# Substitutions in a minibinder against a phage tail fibre protein

The target is a bacterial phage tail fibre protein N-terminal domain-containing protein.

Target sequence: MITDDLSLTGHVVVRLNDEIVQEVDNLVVTAGKNYVASRMKDATATAMSHMAVGSSNTAAAANQTALVTEVARVALTSTTVTAADVVYVGTYGSGTGTGTLNEAGILNAASGGTMLARVVFSGAISKGANDSMTITWTVTAG

Starting binder sequence: SVSEKQFRNFLKMEKANMETFLKQMVAEGELSKKEAKRVLKEFKKMLKDAWKEFEKNKDKPDFDFLEFLDEKGEEFYDFRLSVANQ

Folding the sequences together gives this model.
Amino acid sequence: MITDDLSLTGHVVVRLNDEIVQEVDNLVVTAGKNYVASRMKDATATAMSHMAVGSSNTAAAANQTALVTEVARVALTSTTVTAADVVYVGTYGSGTGTGTLNEAGILNAASGGTMLARVVFSGAISKGANDSMTITWTVTAG
Amino acid sequence: SVSEKQFRNFLKMEKANMETFLKQMVAEGELSKKEAKRVLKEFKKMLKDAWKEFEKNKDKPDFDFLEFLDEKGEEFYDFRLSVANQ
């Protein structure tokens, strides 16, 4: 008998002023898994398009459908597929996402929408108003 | 002000996130459409009350906007959990 396990895993790299300040793995939430199943059926569900950051360090839980305290949401700078990886890049320039950041998420709308994954950072990221922050989020089907 | 614009956007996003959450609960059979409408109405009142609280306190010398934002985020998240747990 042959069995095949498939999982969605994520790896997040946060750069502040081009220096890596955080590397952490994410939780793919239940709504994200449902979204994947829906896209396996057809293309009606909208592709992931936005990345949000927020200030809550509330622990990751599968039933979460949004960030706990969303501070900013940006359109993805790029989305790239290589083999079984999807790489999502979000960029938060001067004045965007200013605050003490503890969470990020990938969503398919400018507001509301379906959240694919949420991450809680291993430590708070202090983004100042003049900082430039880039989040590179790789989701692997494997 | 910067805080005012940020809080307006935060409340706008919280409303959209609650709408998405409720649509998902209705689609999964966890909530009726009628119940979802009642919850959204109650949540909209919570948003209005949060705005009033912000306006009352925003100009006080010891007002900490980021702490206030965190408190409201937790309040709205707790409300969502209460709906999910019924």
């Amino acid at each position: 008998m042959i069995t095949d396990d498939l999982s969605l895993t994520g790896h997040v790299v946060v750069r502040l002023n081009d220096e890596i300040v955080q590397e952490v793995d994410n939780l793919v939430v239940t709504a994200g898994k449902n979204y994947v199943a829906s896209r396996m059926k057809d293309a009606t569900a909208t592709a992931m398009s936005h990345m949000a950051v927020g200030s809550s360090n509330t622990a990751a839980a599968a039933n979460q459908t949004a960030l706990v305290t969303e501070v900013a949401r940006v359109a993805l700078t790029s989305t790239t597929v290589t083999a079984a990886d999807v790489v999502y890049v979000g960029t938060y320039g001067s004045g965007t996402g200013t605050g003490t950041l503890n969470e990020a998420g990938i969503l398919n709308a400018a507001s509301g929408g379906t959240m694919l994954a949420r991450v809680v950072f291993s430590g708070a990221i202090s983004k100042g108003a003049n900082d430039s922050m880039t989040i590179t989020w790789t989701v692997t089907a494997g | 002000s910067v805080s005012e614009k940020q809080f307006r956007n935060f409340l706008k996003m919280e409303k959209a996130n609650m709408e998405t959450f409720l649509k998902q609960m209705v689609a999964e059979g966890e909530l009726s459409k009628k119940e979802a409408k009642r919850v959204l109405k109650e949540f909209k009142k919570m948003l209005k009350d949060a705005w009033k609280e912000f306006e009352k306190n925003k100009d006080k010398p010891d007002f900490d906007f980021l702490e206030f934002l965190d408190e409201k985020g937790e309040e709205f998240y707790d409300f969502r959990l209460s709906v999910a747990n019924q």

All structures and binding changes here are computed predictions, not laboratory measurements.

## 1. Q24T

Gln24, on the binder's first helix, grazes the target's Ala31 and Thr65. What does Q24T do to the predicted interaction?

Prediction: Nothing notable; the interaction holds. Thr24 makes no lasting contact, suggesting that the glutamine contributes little. The starting sequence remains the working design.

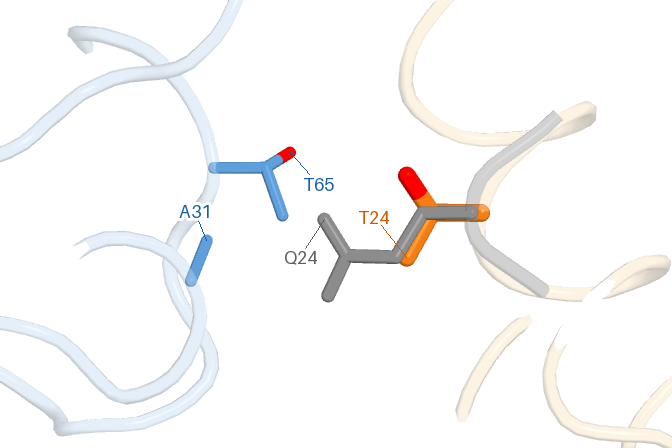
Q24T near target Ala31 and Thr65, with the old side chain gray, the new one orange and target residues blue. Only one of the repeated predictions is pictured each time, with dashes for its possible hydrogen bonds; the discussion ignores those that don't recur across predictions.

## 2. E28L and G73M

The binder's Glu28, on helix 1, brushes target Asn34, while its Gly73, on helix 3, lightly touches Val68 and Thr69. Does modelled binding survive E28L and G73M intact?

Prediction: No, it weakens sharply. The variant has no reliable docked position and is dropped. Methionine may crowd the target, but this pair cannot tell us which substitution is responsible.

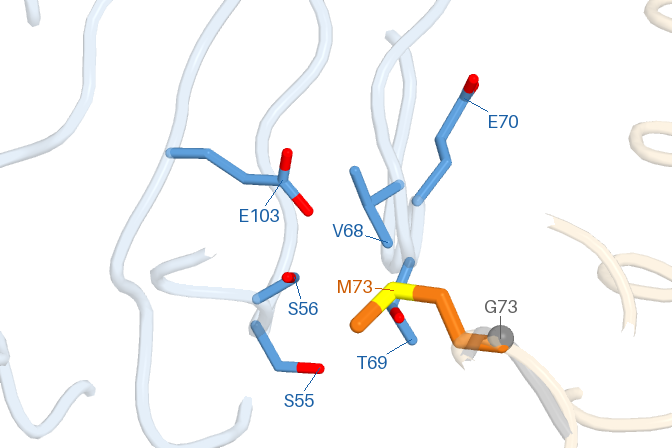
G73M overlaid on the earlier pose, near target Val68, Thr69 and Glu70.

## 3. F10Y

The binder's Phe10, on helix 1, rests against target Thr69. Is the F10Y variant's expected binding stronger or weaker?

Prediction: Much weaker. No convincing complex forms, so Phe10 stays. Tyrosine adds only a hydroxyl, which may lack either room or a hydrogen-bonding partner here.

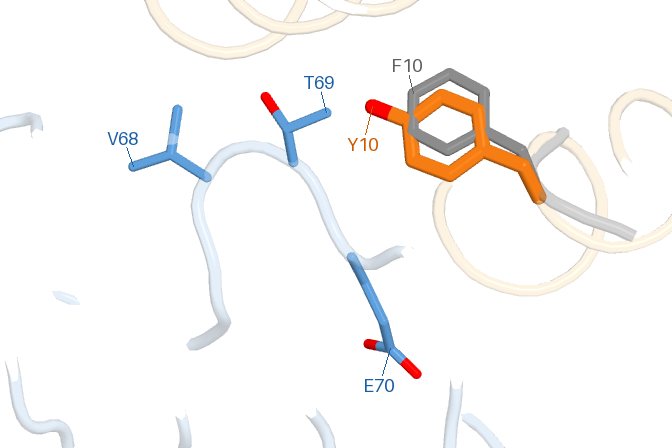
F10Y overlaid on the earlier pose, beside target Val68, Thr69 and Glu70.

## 4. E74N

On binder helix 3, Glu74 hydrogen-bonds to target Thr58. Does the E74N variant retain less predicted affinity than the working design?

Prediction: Yes, far less. Its placement becomes uncertain, and Glu74 is kept. Asparagine is shorter and uncharged, so it may be unable to reach or satisfy the threonine's hydroxyl.

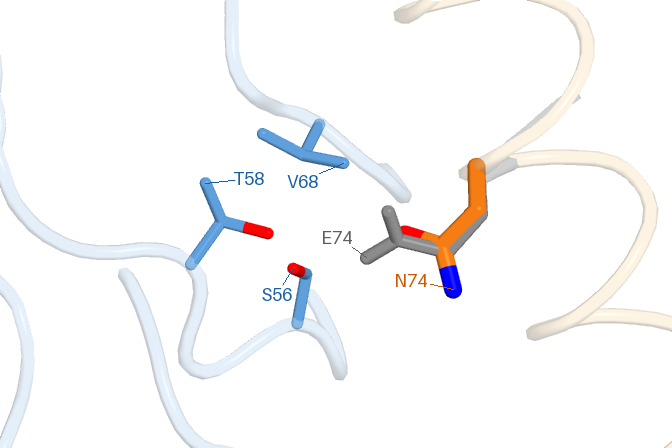
E74N with target Ser56, Thr58 and Val68.

## 5. T20S

Thr20, on binder helix 1, lies against target Gly113 and hydrogen-bonds to its backbone. How does T20S affect the modelled interaction?

Prediction: It tightens the interaction. Ser20 keeps the hydrogen bond and packs against both Gly112 and Gly113. Shedding a methyl group while keeping the hydroxyl probably lets it nestle closer to this loop. T20S enters the working design.

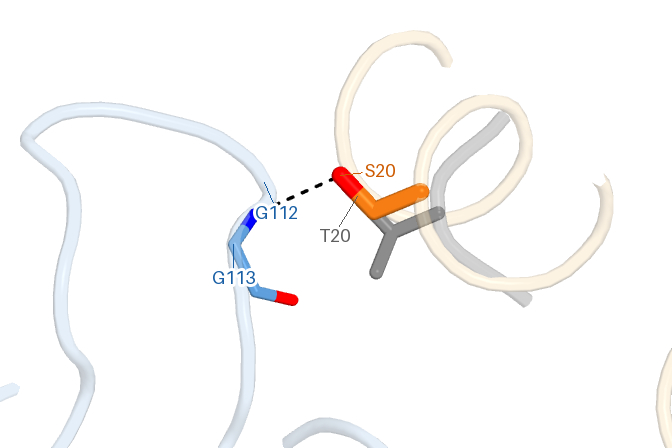
T20S beside target Gly112 and Gly113.

## 6. R80Q

The binder's Arg80, on helix 3, only skims target Ala66 and Leu67. Is predicted binding still intact after R80Q?

Prediction: No, it weakens greatly. The variant finds no dependable pose, and Arg80 stays. Such faint contacts do not explain the loss, though arginine's reach or charge may matter.

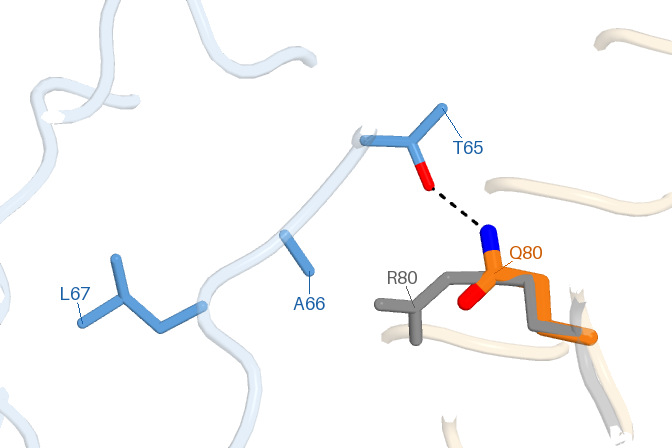
R80Q near target Thr65, Ala66 and Leu67.

## 7. Y77W

Tyr77, on binder helix 3, lies across target Thr58, Gln64 and Val68 and hydrogen-bonds to Gln64. Which word fits the Y77W variant's computed binding, stronger or weaker?

Prediction: Weaker, by a wide margin. The docking is unreliable, and the variant is set aside. Tryptophan lacks the hydroxyl, and its broader rings may fit this loop surface poorly.

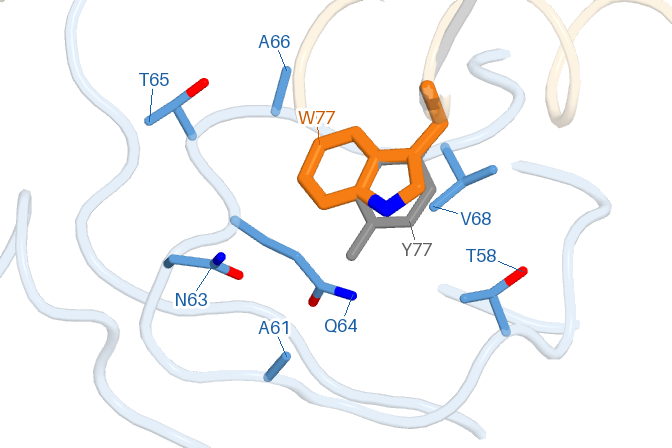
Y77W overlaid on the earlier pose, among target residues including Thr58, Gln64 and Val68.

## 8. M13I

The binder's Met13, on helix 1, leans on target Arg73 and Ser111. Does the M13I variant have less expected affinity than the working design?

Prediction: No, it has more. Ile13 packs against target Glu70 instead. A shorter, branched hydrophobic side chain may sit more snugly there than flexible methionine. M13I is carried forward alongside T20S.

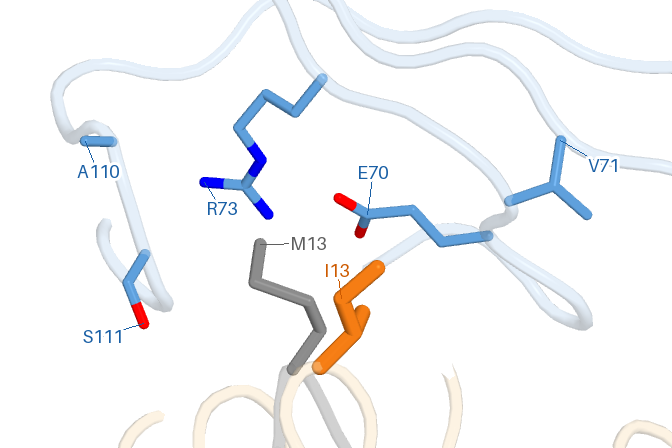
M13I with target Glu70, Val71, Arg73 and Ser111.

## 9. G73P

The binder's Gly73 sits in glancing contact with target Val68 and Thr69. What happens to the predicted interaction with G73P?

Prediction: It loosens drastically. No trustworthy pose emerges, so glycine remains. Proline adds bulk where space may be scarce, and it could also distort helix 3 because it lacks a backbone NH.

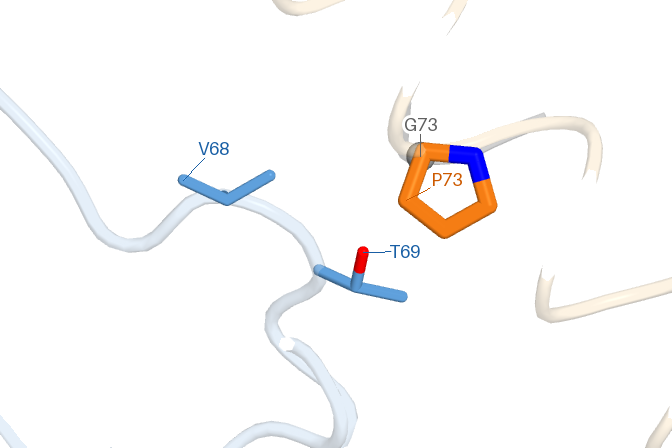
G73P overlaid on the earlier pose, next to target Val68 and Thr69.

## 10. A16Q

Ala16, on binder helix 1, sits against target Ser111. Does modelled binding come through A16Q intact?

Prediction: No, it falls steeply. The binder cannot be placed with confidence, and Ala16 is retained. A gap that suits a methyl group is probably too narrow for glutamine.

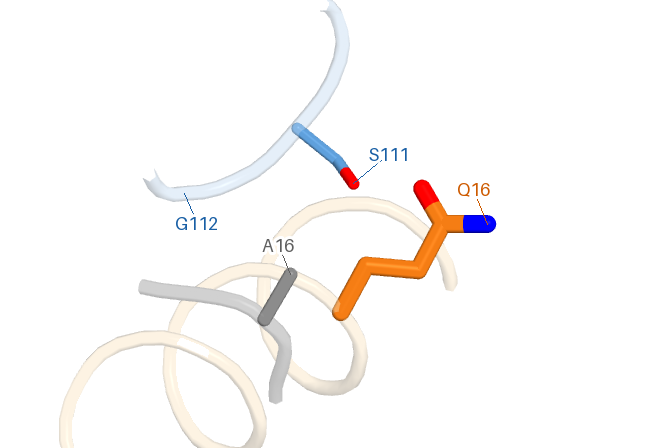
A16Q beside target Ser111 and Gly112.

## 11. D70S

Asp70, on binder helix 3, hydrogen-bonds to target Ser55. Should we expect stronger or weaker binding from the D70S variant?

Prediction: Weaker. Ser70 loses that bond and merely brushes target Thr69. Serine is polar but seems too short to span the gap, and the working design is unchanged.

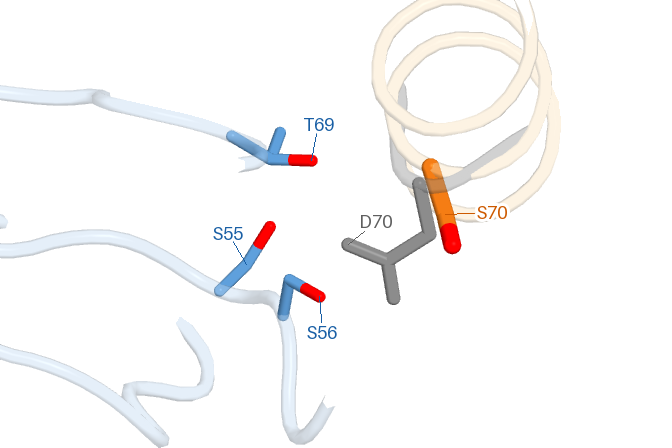
D70S with target Ser55, Ser56 and Thr69.

## 12. G73V

Valine now replaces the binder's Gly73, which just touches target Val68 and Thr69. Does the G73V variant keep less computed affinity than the working design?

Prediction: Yes, much less. It has no credible pose and is discarded. Branching close to the backbone probably pushes against the target loop, and valine is also a modest helix former.

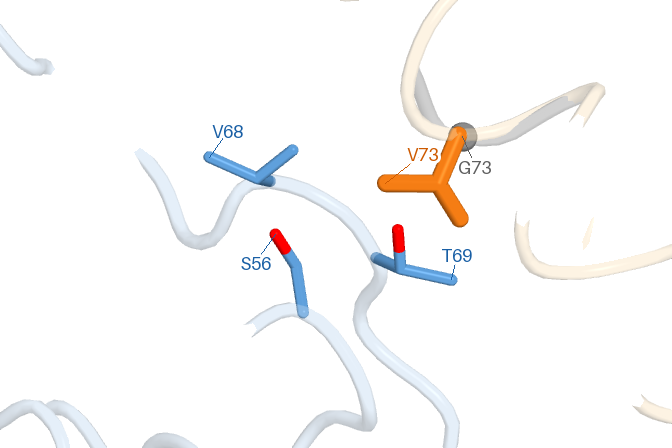
G73V overlaid on the earlier pose, near target Ser56, Val68 and Thr69.

## 13. Q24M and D70N

The binder's Gln24 grazes target Ala31 and Thr65, and its Asp70 hydrogen-bonds to Ser55. What do Q24M and D70N together do to the predicted interaction?

Prediction: They tighten it greatly. Asn70 packs against target Ser55 and hydrogen-bonds to both its side chain and backbone, while Met24 has no persistent contact.

Helix 1 changes partners too. The binder's Gln6 and Asn9 gain hydrogen bonds to the backbones of target Thr98 and Val71, respectively, and Ile13 gains packing on Val71. Meanwhile, binder Ala16, Asn17 and Ser20 lose their respective packing against target Ser111, Ala66 and Gly112.

Asparagine keeps aspartate's reach and can donate as well as accept hydrogen bonds, which plausibly suits Ser55. Neither substitution is tested alone, however, so the credit belongs to the pair. Both join the working design.

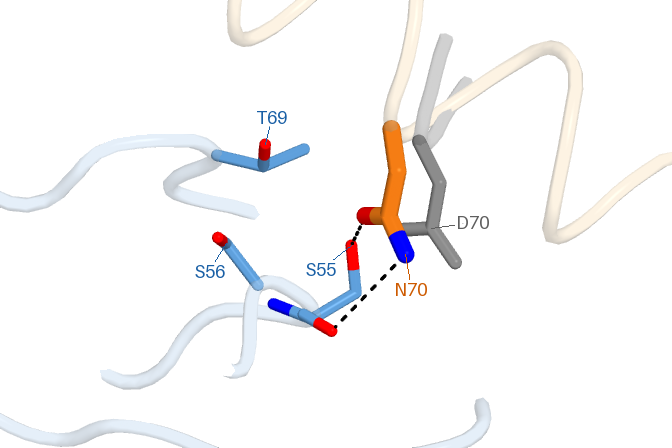
D70N with target Ser55, Ser56 and Thr69.

## 14. Y77Q

In the working design, the binder's Tyr77 now rests on target Ala66 and Val68. Does expected binding survive Y77Q intact?

Prediction: No, it weakens. Gln77 holds on to Val68 but not Ala66. Binder Asn70 gains a hydrogen bond to target Thr69 and Glu74 gains packing on Thr58 and Val68, while Ser20 loses its packing on Ser111. Taken with Y77W, this suggests that the site suits a ring of tyrosine's size. Tyr77 stays.

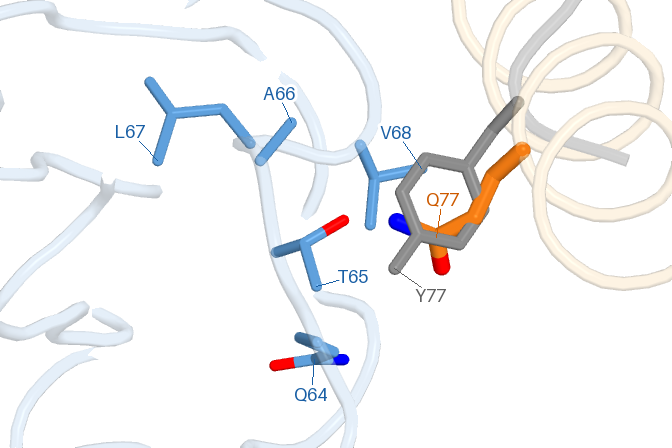
Y77Q with target Gln64 to Val68.

## 15. G73A

G73A adds just a methyl group where the binder's Gly73 skims target Val68 and Thr69. Is this variant's modelled binding stronger or weaker?

Prediction: Far weaker. It lacks a reliable pose, and Gly73 is kept. Alanine normally favors helices, so crowding is a likelier cause than helix damage. Too little room for any side chain would also fit the proline, valine and methionine-containing variants.

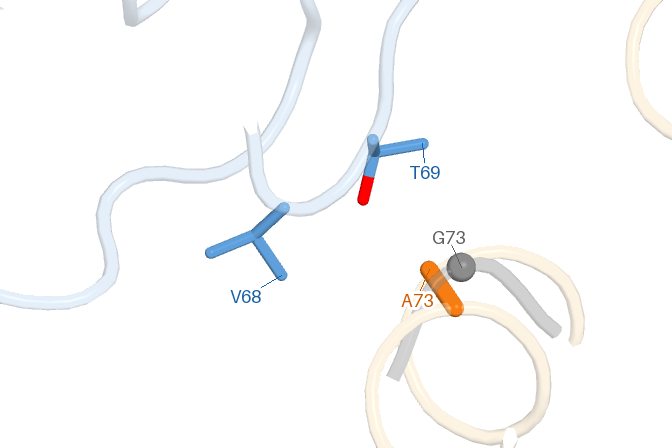
G73A next to target Val68 and Thr69.

## 16. S20V

The binder's Ser20 now packs against target Ser111 and hydrogen-bonds to its backbone. Does the S20V variant retain less predicted affinity than the working design?

Prediction: Yes, far less. The binder shifts, leaving Val20 only brushing target Gly113. Binder Asn17, Met24 and Tyr77 gain packing on target Ala66, Thr65 and Thr58, respectively. However, the backbone hydrogen bonds made by binder Gln6 and Asn9 disappear, as does Ile13's contact with target Val71.

Valine resembles threonine in shape but has no hydroxyl. The results at this position suggest that the hydroxyl helps and branching hinders, and Ser20 remains.

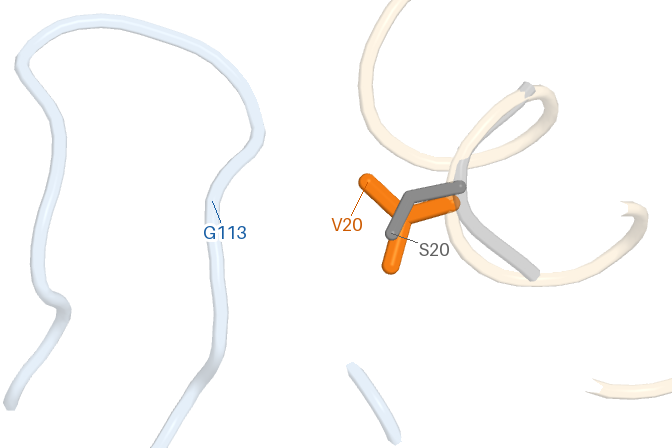
S20V near target Gly113, with the old binder overlaid on the new pose.

## The final design

The best design overall is variant 13, carrying M13I, T20S, Q24M and D70N. Its interface is modelled with confidence, and it is predicted to bind far better than the starting design.

Final binder sequence: SVSEKQFRNFLKIEKANMESFLKMMVAEGELSKKEAKRVLKEFKKMLKDAWKEFEKNKDKPDFDFLEFLNEKGEEFYDFRLSVANQ

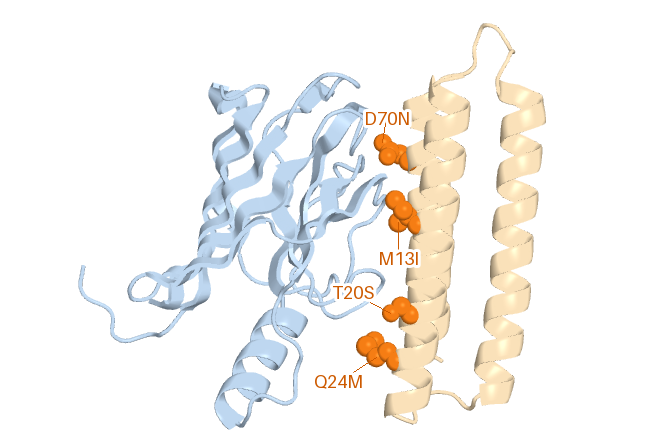
The final complex, with the target pale blue, the binder pale orange and side chains that differ from the start as orange spheres.

## What does this target want from a binder?

On binder helix 1, the predictions favor phenylalanine at 10 against target Thr69, compact hydrophobic isoleucine at 13 against Glu70 and Val71, alanine over glutamine at 16, and a small hydroxyl side chain at 20 for the Ser111 loop. Binder Gln6 and Asn9 bond to the target's backbone, and Asn17 bonds to Glu70, Arg73 and the Gly112 backbone, though none of these positions is varied.

On helix 3, they favor a polar side chain at 70 that reaches target Ser55, with asparagine best when accompanied by Met24. They also favor glycine at 73, glutamate at 74 for target Thr58, tyrosine at 77 over Ala66 and Val68, and arginine at 80, which finally hydrogen-bonds to Thr65. The binder's Leu66 and Leu69, also unvaried, pack against target Thr100 and Thr69, respectively.

The predictions argue against adding bulk at binder positions 10, 16, 73 and 77, shortening the polar side chains at 70, 74 and 80, or giving up the hydroxyl at 20 or the ring at 77. They also caution against treating a faint contact as spare room, as binder Gly73 shows.